Student: The target is a rubrerythrin diiron-binding domain-containing protein: MVIIKKLSKMIGEELNDAEKYIECALKYKDEHPALAKLFAALSSEEMEHHNRLHAAVVQIINEYRQTQGEPPEAMQAVYDYVHEQQIEKATEIKLMQATFREP
The starting binder is a nanobody: EVQLVESGGGVVQPGGSLRLSCAASGFTFRYSANYWYRQAAGIERELIASIYPKGFIYYVDSVKGRFTISRDNSENTMYLQMNSLRAEDTGLYYCARQEIIDVRTGRLELYWGQGTLVTVSS

In silico complex, binder last:
């Protein structure tokens, strides 16, 4: 399951990028409105990257269960913990994006 | 149902301070953003400050350094400390709370308070 660890790291990087972009969009909303709109669009694009990578992780885990059975208990616990953290971050990003679109 | 009640508005001289409170009651979800808006006469409602679940804060440039948003999750209450008040800060101040109700679709629900009046005049 080395690939799951690698994909989880890439998902985290996509979320970090999405967060940086939307924070910049909010920060420059008044001074540089056109640039702020670009940052908001880039944030949305990074969230789409996150969604696709997450879907790939889900598919790989489902295929593992079909062929190998349940993942080892320790592996499942690490995955669940990392996944919960990523959901919390994605939720905050979505709230910030909504604020930008709906003044 | 979420209900938001603002308090702390009033009349103050330029250079003065006020602290606004926004108490929330009713059912709420774990993840929410909290906002302060203001509306001056003849102008559309304007977002002036926001605070997000993990602590990121946004201020509109006109209030930066003068206003401070904060929250107390144990009391389900949000605050706006307003210092160095100016005549242009006069208006009706609304709190708002936005919650994600479906993480899969990203669907959001926005709740508004009734507003509290702030008047800055000599």
């Amino acid at each position: 399951m080395v690939i799951i660890k690698k994909l989880s790291k890439m998902i985290g990087e996509e979320l970090n990028d999405a967060e940086k972009y939307i924070e910049c969009a909010l920060k420059y909303k008044d001074e540089h409105p056109a640039l702020a709109k670009l940052f908001a669009a880039l944030s949305s694009e990074e969230m789409e990257h996150h969604n696709r990578l997450h879907a790939a992780v889900v598919q790989i885990i489902n295929e593992y269960r079909q062929t190998q059975g349940e993942p080892p208990e320790a592996m499942q616990a690490v995955y669940d913990y990392v996944h919960e953290q990523q959901i919390e971050k994605a939720t905050e990003i979505k709230l910030m994006q909504a604020t930008f679109r709906e003044p | 149902e979420v209900q938001l009640v603002e308090s702390g508005g009033g009349v103050v001289q330029p250079g003065g301070s006020l602290r606004l409170s926004c108490a929330a009651s009713g059912f709420t979800f774990r993840y929410s953003a909290n906002y302060w808006y203001r509306q001056a006469a003849g102008i559309e409602r304007e977002l002036i400050a926001s605070i997000y679940p993990k602590g990121f804060i946004y201020y509109v440039d006109s209030v930066k350094g003068r206003f401070t948003i904060s929250r107390d999750n144990s009391e389900n209450t949000m605050y706006l400390q307003m210092n160095s008040l100016r005549a242009e800060d006069t208006g009706l101040y609304y709190c708002a709370r936005q919650e994600i109700i479906d993480v899969r679709t990203g669907r959001l629900e926005l709740y508004w308070g009734q507003g509290t009046l702030v008047t800055v005049s000599s």
Where do they meet?

Tutor: On a mostly helical surface, where target L26, L95, M96, A98 and T99 form a largely nonpolar patch bordered by charged residues such as D30, E88, E92 and K94. The binder's CDR2 covers much of it with Y52, P53, F56 and Y58, joined by CDR1 and CDR3. Numbering is sequential along each chain, with no antibody scheme. All structures here are computed models, and the binding outcomes are predicted from them rather than measured.

Student: What does S32Y/R107E do to the binder?

Tutor: It is predicted to diminish binding. In the starting design, our baseline, CDR1's S32 grazes target L95, while CDR3's R107 has no stable partner. The mutant cannot be placed reliably, so its contacts offer no explanation.

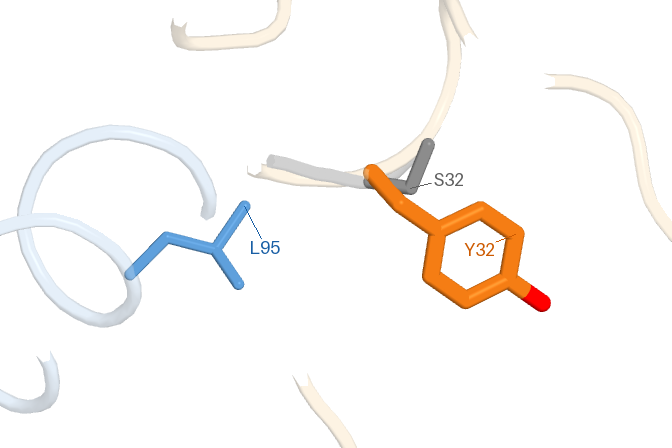
S32Y overlaid on the earlier pose near target L95, with the old side chain gray, the new one orange and target residues blue. In every panel, a dashed line is a polar contact in that particular model; the text goes by what most predictions agree on, which may be fewer bonds.

Student: And S32Y alone?

Tutor: Predicted binding is again weaker, with no dependable pose, so this mutation is harmful even without R107E. A bulky ring may not fit where serine sits beside target L95.

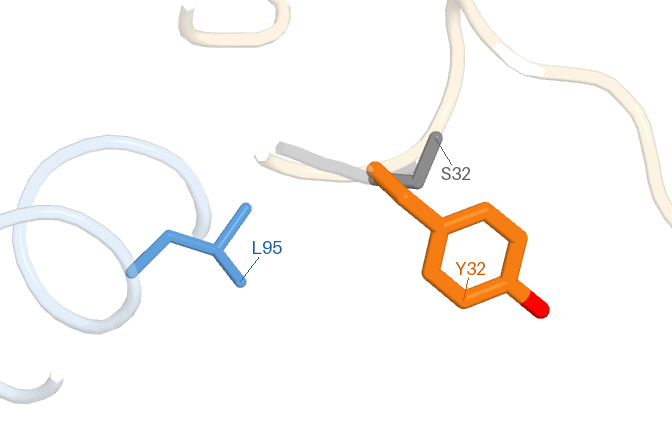
S32Y overlaid on the earlier pose, with target L95.

Student: What about P53S/K54R/V103I?

Tutor: Predicted binding is about the same, so the baseline stays. In CDR2, R54 keeps the backbone hydrogen bond to target E92 and adds a salt bridge to target E19, but approaches the target's like-charged K89. S53 loses proline's packing against target L95, and CDR3's I103 loses a backbone hydrogen bond to target K94. Gains and losses may cancel.

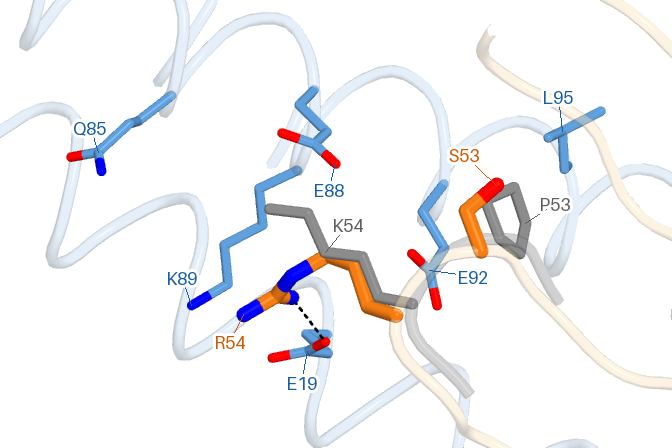
K54R and P53S, with target E19, K89, E92 and L95 among the residues drawn.

Student: How does Y52F/I100M fare?

Tutor: It is predicted to boost binding and becomes the baseline. F52 gives up tyrosine's hydrogen bond to target T99 and contact with target L26, but still lies against target E92, L95, M96 and T99. In CDR3, M100 loses isoleucine's contact with target T91. The pose shifts: binder Y37 gains a hydrogen bond to target E102, binder I101 meets target K94 and A98, and binder Y31 leaves target E88. The new seating may explain the gain, though neither mutation can be credited alone.

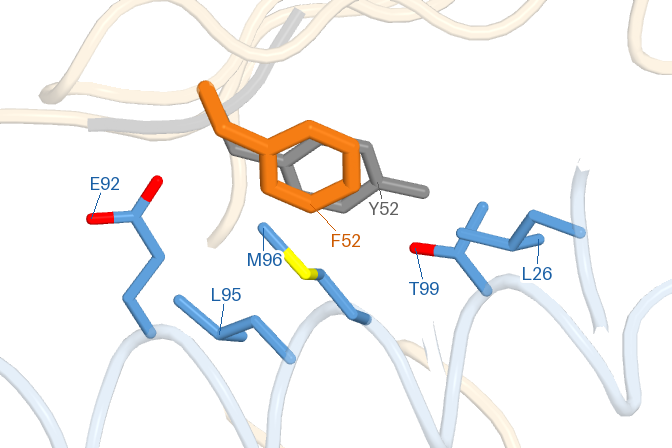
Y52F among target L26, E92, L95, M96 and T99.

Student: What happens with E99V?

Tutor: Predicted binding hardly changes, and the mutation is dropped. Neither glutamate nor valine at this CDR3 position makes lasting contact with the target.

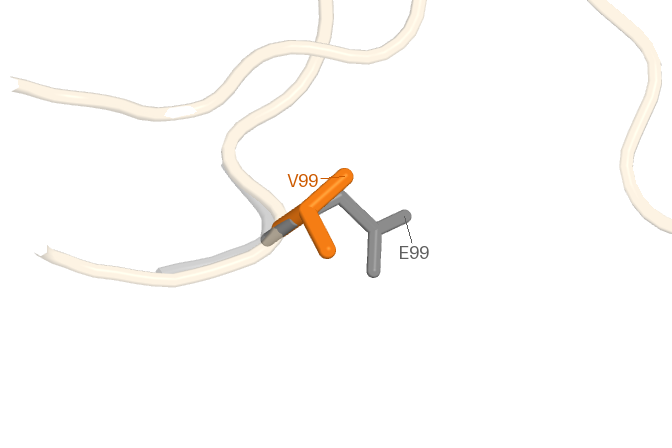
E99V, with no target residue close enough to draw.

Student: And F56V?

Tutor: The predicted effect is negative. The CDR2 phenylalanine spans target E23, L26 and M96, whereas valine misses L26. The smaller side chain probably covers too little of the nonpolar patch. Binder K54 also ends up near target K89, another positive charge.

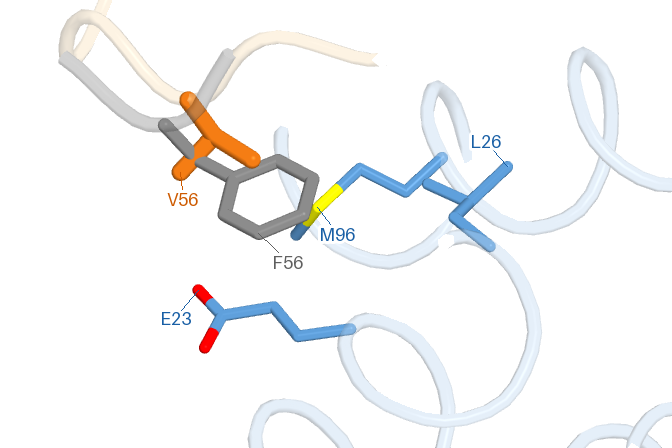
F56V beside target E23, L26 and M96.

Student: What does K54E/Q98L do?

Tutor: Predicted binding is far weaker. In the baseline, K54 makes a backbone hydrogen bond to target E92, and CDR3's Q98 rests on target L95. The mutant has no trustworthy pose. Repulsion between the new glutamate and target E92 is plausible, but this pair doesn't separate the two mutations.

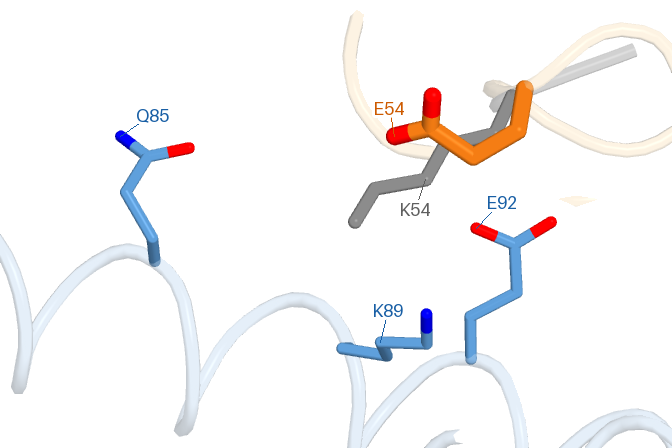
K54E overlaid on the earlier pose, with target Q85, K89 and E92.

Student: How about Y58F/G106K?

Tutor: The predicted effect is neutral, so neither is kept. F58 lies against target L26 as tyrosine does, suggesting that the ring supplies that contact. In CDR3, K106 exchanges glycine's backbone hydrogen bond to target R101 for packing against target K94.

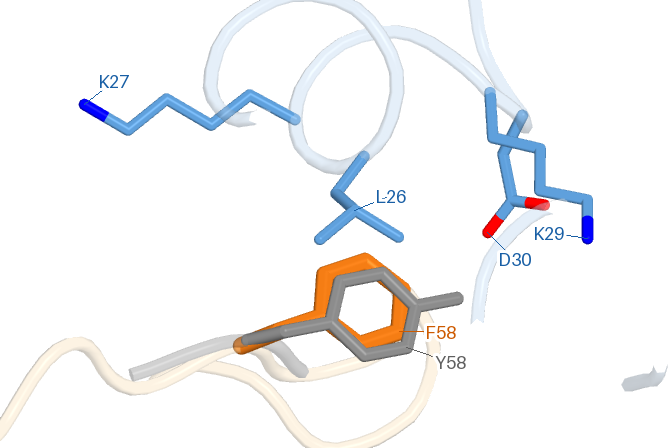
Y58F with target L26, K27, K29 and D30.

Student: And K54G?

Tutor: Predicted binding is stronger, making this the baseline. Glycine loses lysine's packing against target E92 but keeps the backbone hydrogen bond, which needs no side chain. Removing a positive charge near target K89 may help, as may glycine's greater backbone freedom.

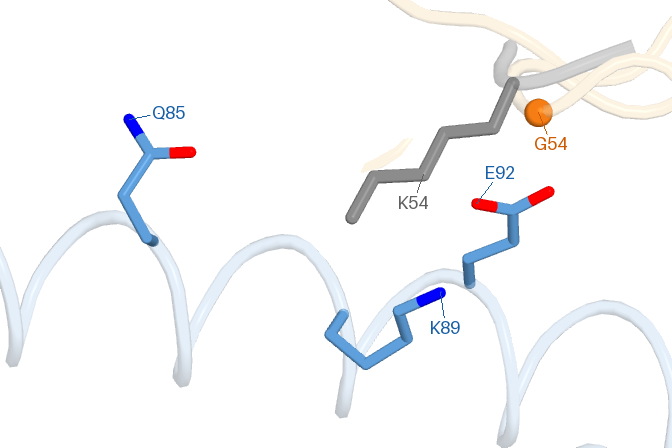
K54G near target Q85, K89 and E92.

Student: What comes of Y58R?

Tutor: It is predicted to diminish binding sharply. Tyrosine's ring rests on target L26, and a flexible, charged arginine may be a poor substitute there. Without a reliable pose for the mutant, that remains an inference.

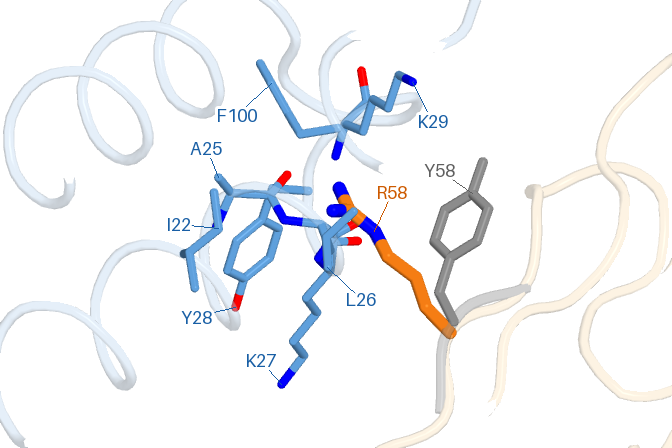
Y58R overlaid on the earlier pose, with target residues including L26, K27 and K29.

Student: What about G106S?

Tutor: The predicted effect is positive, and S106 joins the baseline. In place of glycine's backbone bond to target R101, serine hydrogen-bonds to target K94 and nestles against it. Binder M100 also reaches that lysine, while binder L108 loosens from target A98. A small, neutral hydroxyl plausibly suits the target's lysine better than the earlier K106 does.

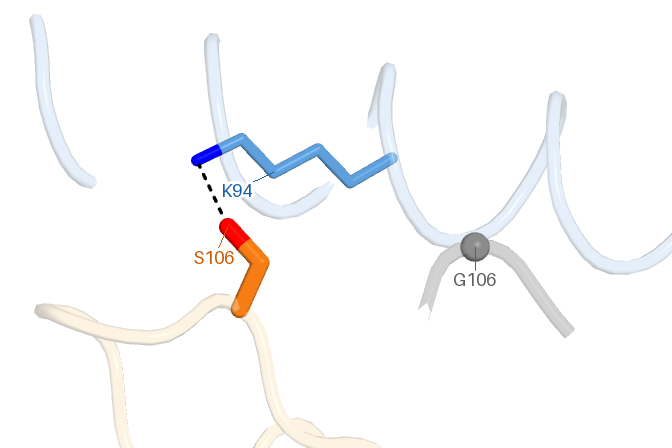
G106S beside target K94, with the old binder overlaid on the new pose.

Student: How does Y58R behave on this baseline?

Tutor: Predicted binding is again far weaker. Here Y58 touches target L26 and hydrogen-bonds to target D30. Arginine still touches that leucine, bonds to its backbone and forms a salt bridge with the aspartate. These attractive-looking contacts don't explain the loss, but the results with tyrosine, phenylalanine and arginine together suggest a preference for an aromatic ring.

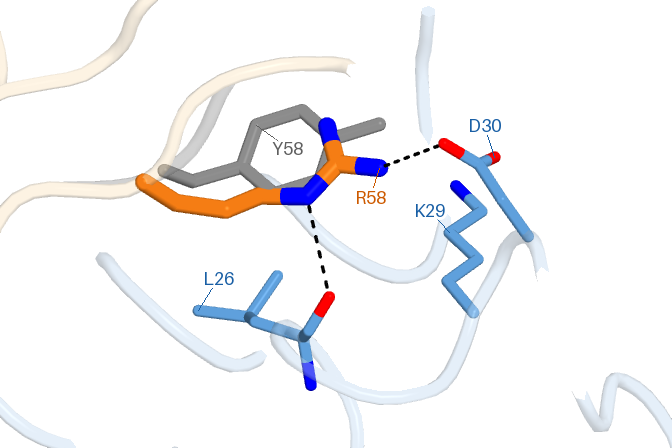
Y58R with target L26, K29 and D30.

Student: And P53L?

Tutor: This one is predicted to diminish binding. Proline sits against target E92 and L95, whereas leucine meets target E88 instead. Binder A33 also loses its packing with target L95, and binder S106 with target K94. In this setting, the lost packing seems to go uncompensated.

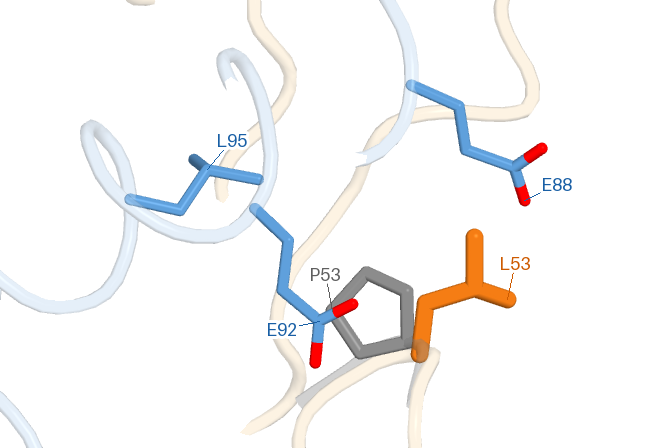
P53L near target E88, E92 and L95.

Student: What does R30Y/Q98Y give?

Tutor: A strongly negative predicted effect. CDR1's position 30 has no stable target contact in either this baseline or the mutant. At binder position 98, tyrosine touches target A98 instead of L95. The ring may be too large for glutamine's place, although R30Y could also contribute.

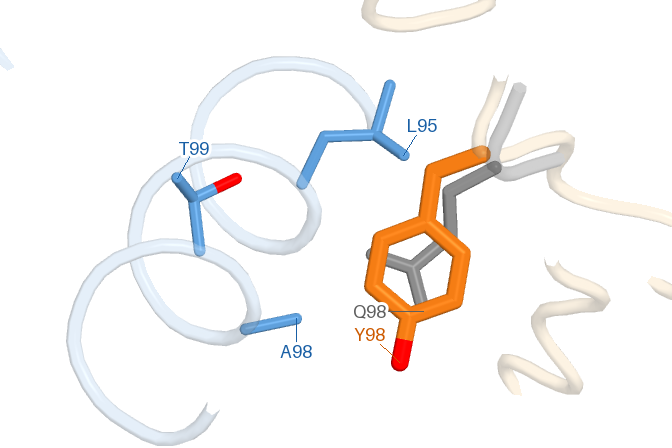
Q98Y with target L95, A98 and T99.

Student: How about L108M?

Tutor: Predicted binding stays level, so the baseline holds. Methionine at this CDR3 position settles against target K94, L95 and A98, which leucine only brushes. Binder S106 loses its packing with target K94, perhaps offsetting that gain.

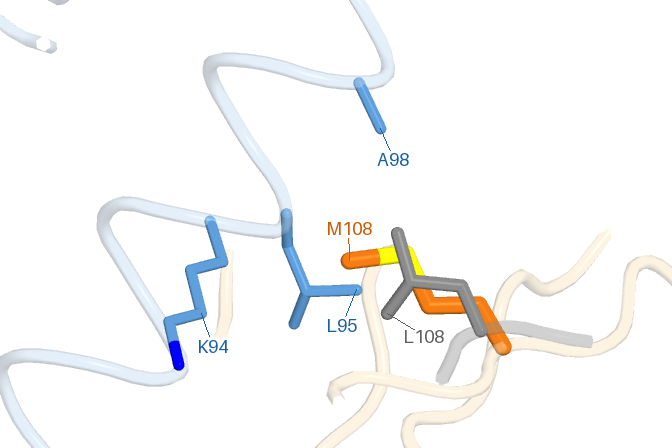
L108M beside target K94, L95 and A98.

Student: What happens with Y35I/S50Y/P53D?

Tutor: It is predicted to diminish binding greatly. In CDR1, I35 loses tyrosine's hydrogen bond and packing with target T99. D53 gives up target L95 and puts an acid near target E92. The new Y50 in CDR2 reaches target L26 and T99, but binder Y58 loses target L26 and D30, and framework D61 loses its backbone bond to that aspartate. Any of these changes could contribute.

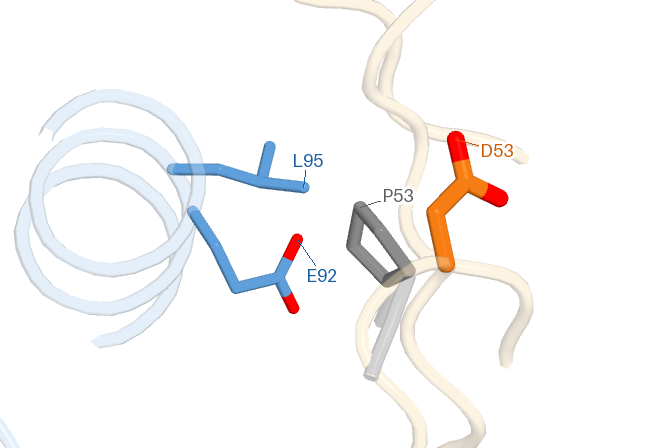
P53D near target E92 and L95.

Student: And E99V on the current baseline?

Tutor: Once more, predicted binding is essentially unchanged, and glutamate stays. Neither side chain engages the target steadily.

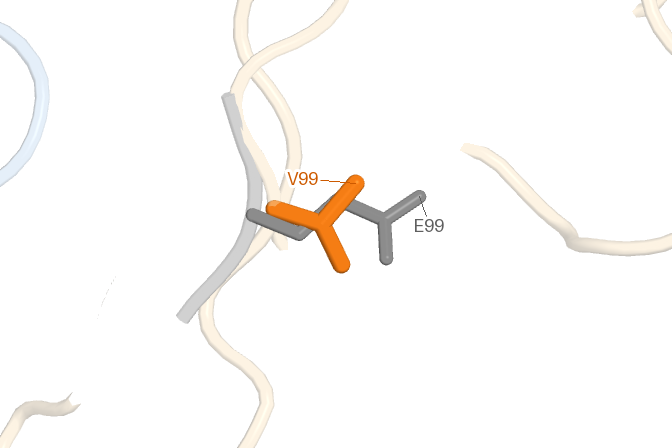
E99V, with no target residue within drawing range.

Student: What about P53L/Q98L/L108M?

Tutor: The combination is predicted to boost binding and becomes the baseline. L53 makes a backbone hydrogen bond to target E92 in place of proline's packing. L98 keeps glutamine's contact with target L95, now pairing two nonpolar side chains, and M108 covers target K94, L95 and A98. Meanwhile, binder A33 and F52 lose target L95.

Alone, P53L is unfavorable and L108M neutral, so Q98L or an interplay among the three may be responsible. Q98L never appears by itself, and it is also part of the much poorer K54E/Q98L mutant, so the credit belongs to the set.

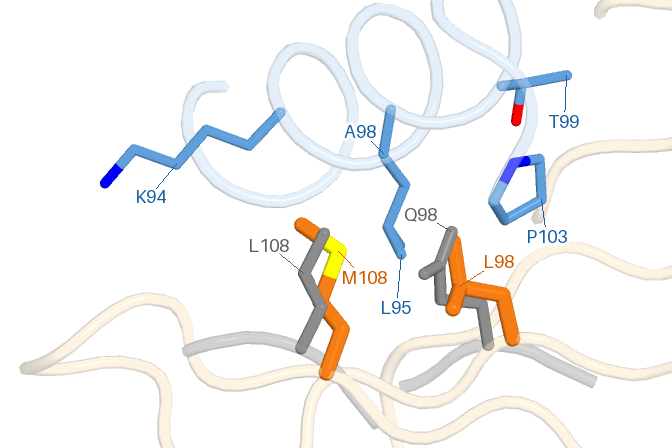
L108M and Q98L with target K94, L95, A98, T99 and P103.

Student: Which design comes out best overall?

Tutor: That one, with far stronger predicted binding than the start and a confidently modeled interface. It carries Y52F/P53L/K54G/Q98L/I100M/G106S/L108M: EVQLVESGGGVVQPGGSLRLSCAASGFTFRYSANYWYRQAAGIERELIASIFLGGFIYYVDSVKGRFTISRDNSENTMYLQMNSLRAEDTGLYYCARLEMIDVRTSRMELYWGQGTLVTVSS

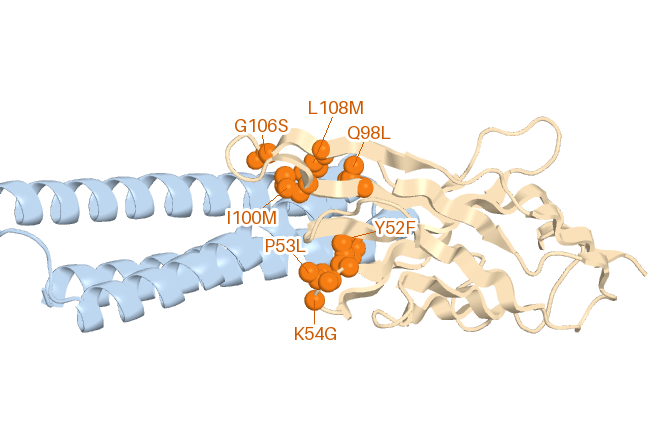
The whole final complex, with the target pale blue, the binder pale orange and side chains that differ from the start as orange spheres.

Student: So what does this target want from a binder?

Tutor: The predictions favor covering its nonpolar patch from two sides. The binder's aromatic F52, F56 and Y58 gather around target L26, with the first two also reaching target M96. Its aliphatic L98 and M108 cover target L95, an arrangement favored together with L53, while M100 lies against target T91 and K94.

Around that core, they favor hydrogen bonds: binder Y35 to target T99, a small polar S106 to target K94, and backbone bonds from L53 and G54 to target E92 and from D61 to target D30. Binder R30 adds a salt bridge to target E88, though not in every model.

They argue against bulk at binder position 32, a small side chain at 56, arginine at 58 and P53L alone. Acids at 53 or 54, tyrosine at 98 and loss of Y35 are also suspect, though seen only in combinations. Overall, the predictions favor well-fitted nonpolar side chains and neutral hydrogen-bonding groups over added charge, even where that charge can form a salt bridge.